Student: The target is a C-type lectin domain-containing protein from Marmotini, the ground squirrel tribe, possibly just one domain of it. The binder is a 94-residue minibinder.

Target: MQFISYYTYRAQFFKSLIAHEVFSHHLCLIHVLRVMLSNSFHNPSYPLASSLPLPSITLKFLHYFQAHPILLAIMRKVWSCCPKNWKSFSSSCYFFSTDAKSWNSSQENCSRMEAHLVVINSKEEQDFLTQNMDKTAAYFVGLSDPEGHGHWQWVDQTPYNQSATFWHPGDPSHSEERCVIVNHRPTSLKWGWNDILCKNHQGSVCEMMNFYL

Starting binder: MSVTISLESRDGNKLTLKLTSSDPDVTVPATIYWKDKDTGEDKSVPVEIKGGTEKVTVTVPVKPGEISRFQVEYKDNDGKIKEGFLQFKVKKSQ

Computed backbone of the complex, before any changes:
Amino acid sequence: MQFISYYTYRAQFFKSLIAHEVFSHHLCLIHVLRVMLSNSFHNPSYPLASSLPLPSITLKFLHYFQAHPILLAIMRKVWSCCPKNWKSFSSSCYFFSTDAKSWNSSQENCSRMEAHLVVINSKEEQDFLTQNMDKTAAYFVGLSDPEGHGHWQWVDQTPYNQSATFWHPGDPSHSEERCVIVNHRPTSLKWGWNDILCKNHQGSVCEMMNFYL
Amino acid sequence: MSVTISLESRDGNKLTLKLTSSDPDVTVPATIYWKDKDTGEDKSVPVEIKGGTEKVTVTVPVKPGEISRFQVEYKDNDGKIKEGFLQFKVKKSQ
Repeated sequence: MQFISYYTYRAQFFKSLIAHEVFSHHLCLIHVLRVMLSNSFHNPSYPLASSLPLPSITLKFLHYFQAHPILLAIMRKVWSCCPKNWKSFSSSCYFFSTDAKSWNSSQENCSRMEAHLVVINSKEEQDFLTQNMDKTAAYFVGLSDPEGHGHWQWVDQTPYNQSATFWHPGDPSHSEERCVIVNHRPTSLKWGWNDILCKNHQGSVCEMMNFYL
Repeated sequence: MSVTISLESRDGNKLTLKLTSSDPDVTVPATIYWKDKDTGEDKSVPVEIKGGTEKVTVTVPVKPGEISRFQVEYKDNDGKIKEGFLQFKVKKSQ
């Protein structure tokens, strides 16, 4: 009762997020309500709301699904809740933009959306990204070499992993080119990383962590 | 050395593209690539940039409100493959 009333109380915020698919979109609504709770919403009419962080809500759902083995199996599947016009992969949400900006402006734009320039951790992630890119555009990613010494750094401090790099042949090649794009080369018919000037204006990909129960 | 690509002029579907090389003393072989939006076909035109600047006229359907994109590919003085990018959008009549 109180749980449902709390969600209804904020329903006008979630009109565009209400989904017709019963099960998968219900968890997306819970995720959005968690963000609202984390933004210091406090309502004295719901004394448990200020003390009802995500674990208490999650515990009630766990008890419900533990009593229903088939529903528990469905619930164990990782599923995503991403903002409108963002694409889901694994545990992340991605926003692809061809609006041309410098690397710094692209990172600032991602930050305004509570995201960051994409961090590429695997071949599977690289493949997902390129499947969603326009072959005629180039996209900044969250990799840079700020000092120009070949010390590539991800924006989220993920260690640079030599076994998960996707450079075009011959790249990186210039110390003045301290930022990284993903693009498709017409001559090789391959996607890859290219070092370019950070001031060049390119598209970008933003990434944020997907919220799961 | 670098090559830039820009839109010099447009007359409907006829685009005059300008390639500018930072080294006018070297003839730079380059290729301009784009996608035909109506057929999905990949298109290209080879260009030699002589004297630092070259112009190429191509016929490309330009749809208002849609982004048109071109890529130039060339090799720099060190043999590295490099790309230049051009995009623009013609505003809708609204």

What is the site like?

Tutor: It combines strands, which carry target Asn183 and Arg185, with loops, which carry Asp134, Lys135, Pro186 and Thr187. All structures and binding changes here are computed by a model, not measured.

Student: Each candidate is built on and compared with the incumbent, the best design so far. Binder Tyr33 rests against target Pro186. What is the expected effect of Y33L?

Tutor: It is expected to diminish binding. The model cannot place this candidate reliably. Aromatic rings stack well on proline, which leucine probably cannot imitate.

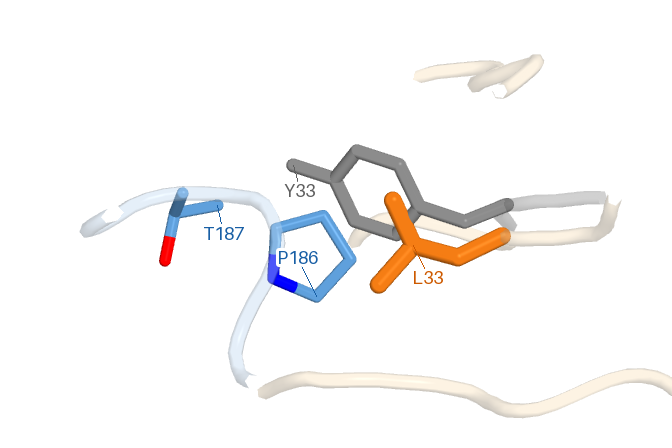
Y33L near target Pro186 and Thr187, with the old side chain gray, the new one orange and target residues blue. Here and below, any dashes link polar atoms that lie close in one sampled model; the discussion ignores those that don't recur across predictions.

Student: Binder Arg69 forms a salt bridge with target Asp134, hydrogen-bonds to Thr98 and touches Thr136 and Ala137. Does R69E make the binder stickier?

Tutor: No, it is predicted to be less sticky, with no dependable pose. Glutamate presumably turns attraction to Asp134 into repulsion.

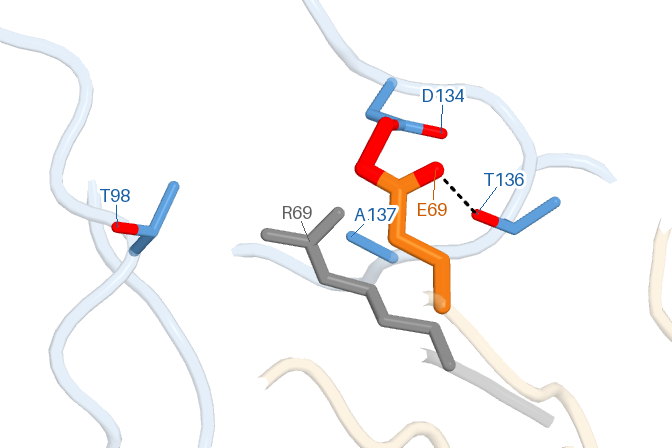
R69E with target Thr98, Asp134, Thr136 and Ala137.

Student: Binder Lys35 sits near target Lys135. Is K35I likely to make it stickier?

Tutor: Yes, likely stickier, and this becomes the incumbent. Ile35 lies against target Lys135 and Thr136, apparently replacing repulsion between positive charges with nonpolar contact.

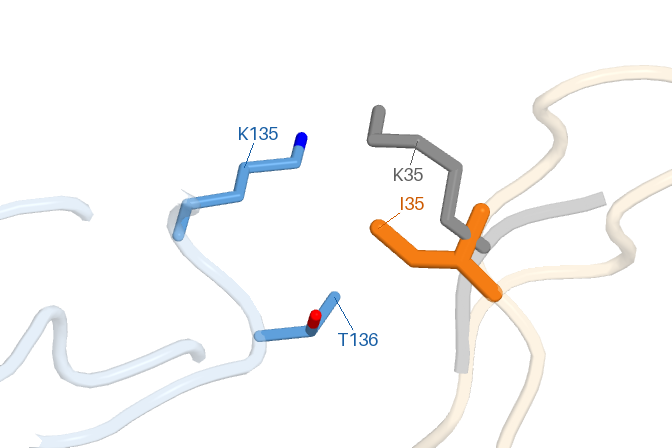
K35I with target Lys135 and Thr136.

Student: In this incumbent, binder Lys80 touches target Gly170 and Ser173. Would K80H make the binder better?

Tutor: Probably, yes, so the substitution is kept. His80 touches the same residues, leaving the predicted gain unexplained.

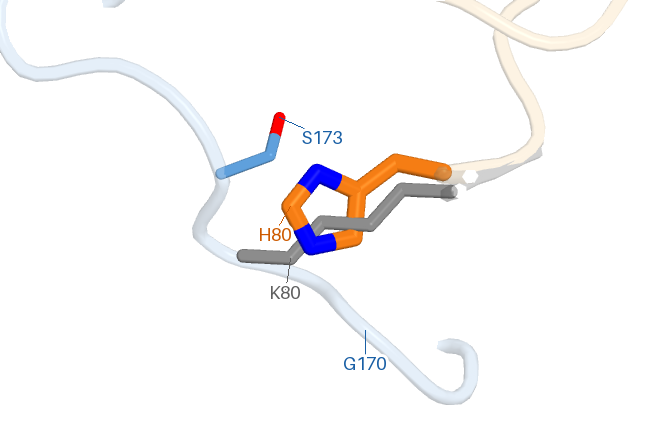
K80H with target Gly170 and Ser173.

Student: Binder Tyr33 meets target Pro186, Ile35 meets Lys135 and Thr136, and Glu83 pairs with Arg185 and hydrogen-bonds to Asn194. Would you expect Y33E, I35T and E83Q together to help engagement?

Tutor: No, they should hinder it greatly, and no convincing complex emerges. Losing the ring or the salt bridge could matter, but their effects cannot be separated.

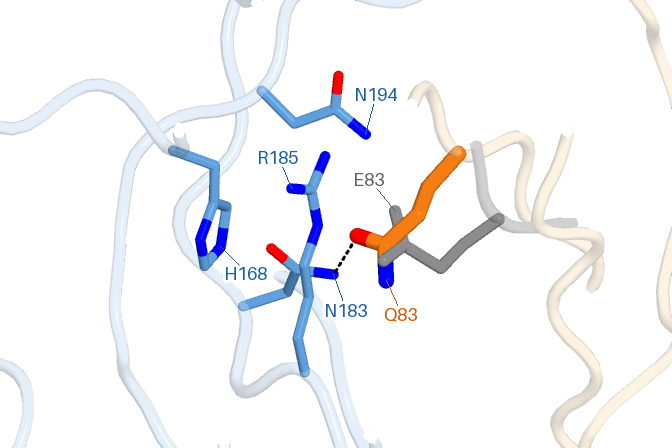
E83Q with target His168, Asn183, Arg185 and Asn194.

Student: What is the expected effect of Y33M, R69F and D76L? Binder Tyr33 contacts target Pro186, Arg69 pairs with Asp134, and Asp76 hydrogen-bonds to His174.

Tutor: They are expected to diminish binding sharply, and the pose is uncertain. A ring and two polar anchors disappear together, so no single substitution can be blamed.

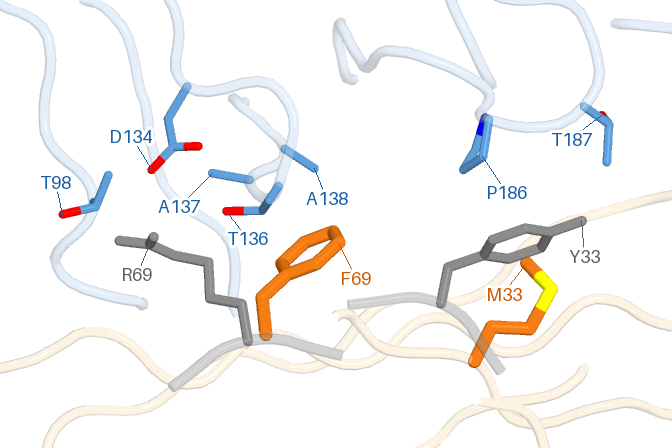
R69F and Y33M with target residues including Asp134, Thr136 and Pro186.

Student: Binder Glu73 hydrogen-bonds to target Thr187, while Ile81's backbone and Glu83's side chain hold Arg185. Do E73D, I81V and E83L make it stickier?

Tutor: No, far less sticky in the prediction, with no trustworthy placement. Valine could keep the backbone bond, but aspartate may fall short and leucine cannot form a salt bridge. Their shares are unknown.

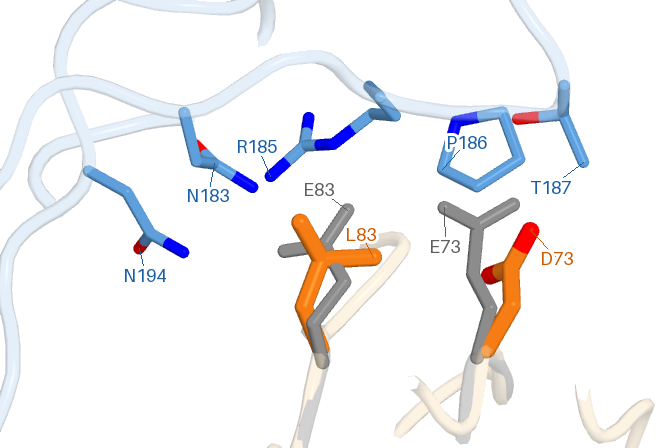
E83L and E73D laid onto the earlier design's pose, with target residues including Arg185, Thr187 and Asn194.

Student: Binder Gln71 leans on target Pro186. Is Q71E likely to make it stickier?

Tutor: No, likely much less sticky, and the model finds no reliable arrangement. The shape hardly changes, so the probable cost is burying a charge against proline.

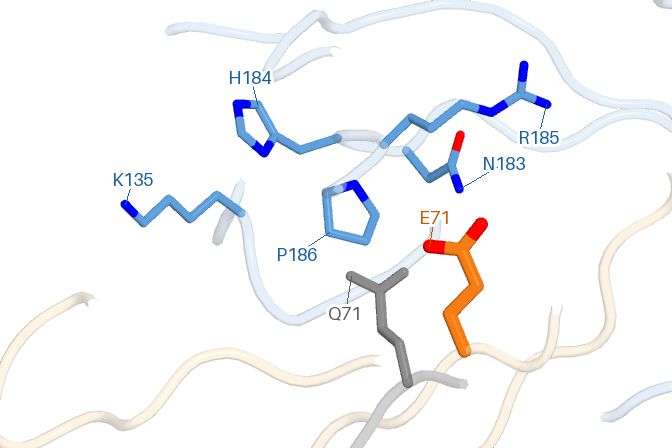
Q71E with target residues including Asn183, Arg185 and Pro186.

Student: Would E73F make the binder better, given that Glu73 touches and hydrogen-bonds to target Thr187?

Tutor: Probably not; it looks worse. Phe73 reaches target Arg185 and Pro186, but the hydrogen bond goes. Binder Gln71, Glu83 and Phe85 also lose packing, suggesting that the bulky ring displaces its neighbours.

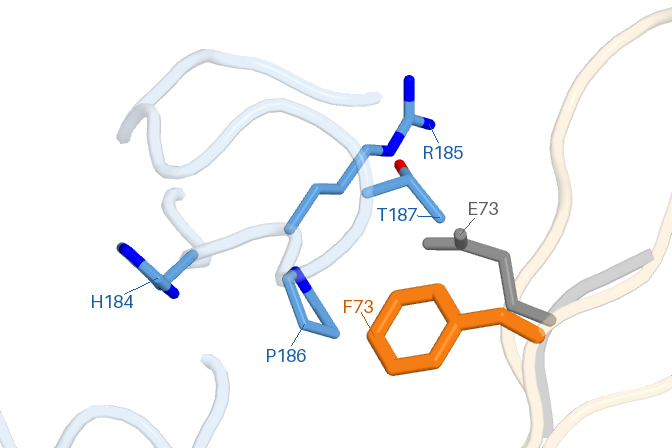
E73F with target His184, Arg185, Pro186 and Thr187.

Student: Binder Ile35 lies against target Lys135 and Thr136. Would you expect I35E to help engagement?

Tutor: Yes, it should help, and it joins the incumbent. Glu35 keeps the Thr136 contact and forms a salt bridge with Lys135. Going from positive to neutral to negative improves the prediction each time, which points to charge complementarity.

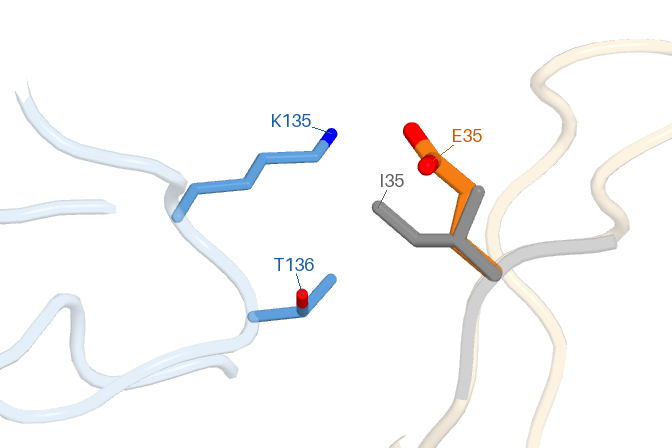
I35E with target Lys135 and Thr136.

Student: Binder Arg69 pairs with target Asp134, hydrogen-bonds to Thr98 and Thr136, and touches Ala137. What is the expected effect of R69T?

Tutor: It is expected to diminish binding. Thr69 hydrogen-bonds to Asp134 and Thr136, and binder Lys37 takes up a salt bridge with Asp134. But binder Glu35 now lies near that same acid, and Gln87 loses its bond to target Thr98. Arginine's reach and charge seem hard to replace.

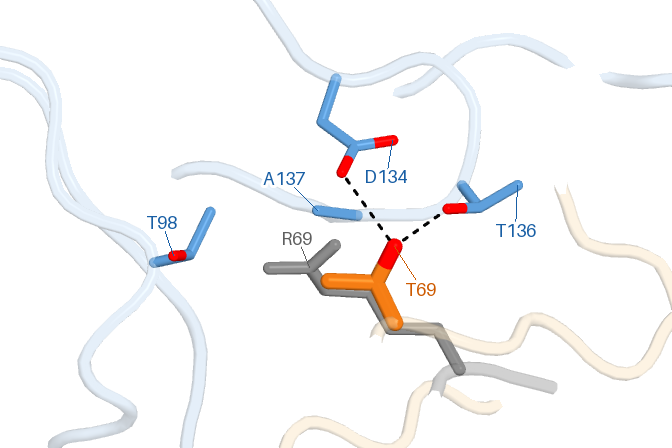
R69T with target Thr98, Asp134, Thr136 and Ala137.

Student: Binder Tyr33 meets target Pro186, Glu73 bonds to Thr187, and Lys82 pairs with Glu177 and Asp195. Do Y33L, E73G and K82Y make it stickier?

Tutor: No, they are predicted to leave it far less sticky, without a credible pose. Y33L is already unfavourable alone, and removing a hydrogen bond and the lysine's charge may compound that.

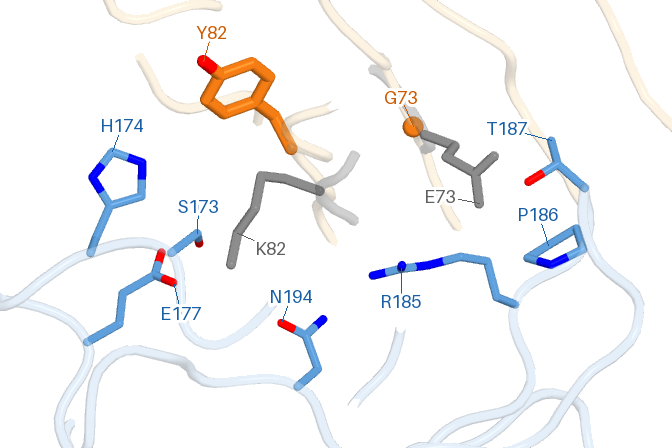
K82Y and E73G laid onto the earlier design's pose, with target residues including Ser173, Glu177 and Thr187.

Student: Binder Tyr33 and Gln71 both touch target Pro186, while Ser93, in a loop, has no lasting target contact. Are Y33F, Q71I and S93N likely to make it stickier?

Tutor: Yes, likely stickier, and all three enter the incumbent. Both positions still touch Pro186, with Phe33 adding Thr187 and Ile71 adding Thr136; Asn93 stays out of contact. Binder Glu83 gains a hydrogen bond to target Asn183, while Arg69 loses one to Thr136. Better nonpolar packing is plausible, though no substitution can be credited individually.

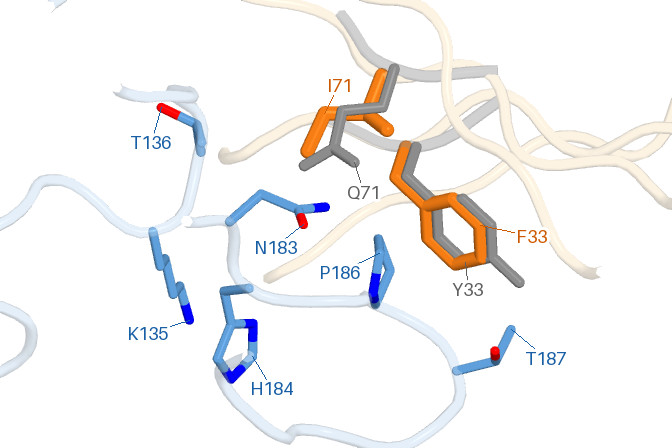
Q71I and Y33F with target residues including Thr136, Pro186 and Thr187.

Student: Binder Arg69 pairs with target Asp134, Asp76 bonds to His174, and Glu83 holds Asn183, Arg185 and Asn194. Would R69M, D76E and E83D make the binder better?

Tutor: Probably not; it looks worse. Both swapped acids keep their partners, and Met69 touches target Thr98, Thr136 and Ala137. However, the Asp134 salt bridge vanishes, binder Glu35 sits near that acid, and His80 leaves target Ser173. R69M is the natural suspect, but it is not isolated.

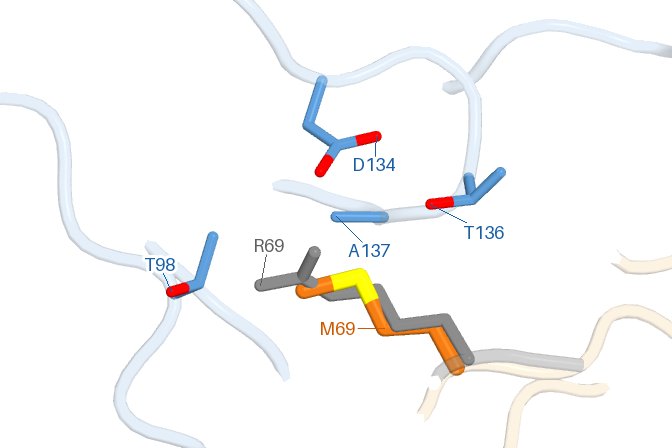
R69M with target Thr98, Asp134, Thr136 and Ala137.

Student: Binder Arg69 still pairs with target Asp134 and touches Thr136 and Ala137. Would you expect R69V to help engagement?

Tutor: No, it should hinder it greatly, and the binder's placement becomes uncertain. Valine offers neither arginine's charge nor threonine's hydroxyl, probably leaving Asp134 poorly matched.

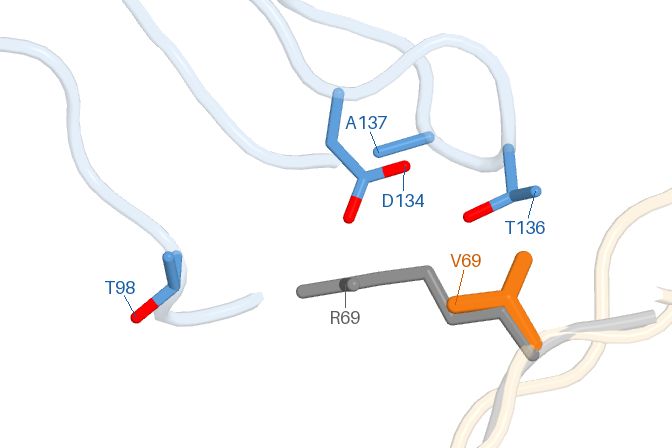
R69V laid onto the earlier design's pose, with target Thr98, Asp134, Thr136 and Ala137.

Student: Which design is best overall?

Tutor: The incumbent carrying Y33F, K35E, Q71I, K80H and S93N. It is predicted to bind far better than the start, with a confidently modelled interface.

Its sequence: MSVTISLESRDGNKLTLKLTSSDPDVTVPATIFWEDKDTGEDKSVPVEIKGGTEKVTVTVPVKPGEISRFIVEYKDNDGHIKEGFLQFKVKKNQ

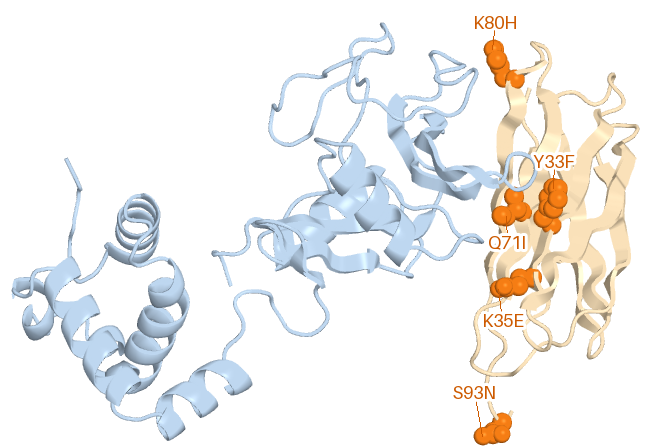
The final complex, with the target pale blue, the binder pale orange and side chains that differ from the start as orange spheres.

Student: So what does this target want from a binder?

Tutor: The predictions favor an aromatic ring at binder position 33 and an uncharged side chain such as isoleucine at 71, both against target Pro186. They favor arginine at 69 for Asp134, glutamate at 73 for Thr187, and histidine over lysine at 80. An acid suits 35, near target Lys135, although binder Asp42 supplies that salt bridge in the final model.

The modelled interface also rests on binder Lys82 among target Asp171, Glu177 and Asp195; Glu83 and the Ile81 backbone at Arg185; Asp76 at His174; Phe85 against Ala138 and Ile181; and Gln87 at Thr98. None of these is varied alone, so their requirements are less certain.

The predictions argue against positive charge near target Lys135, an acid at binder position 71, a bulky ring at 73, losing the ring at 33, and giving up Arg69.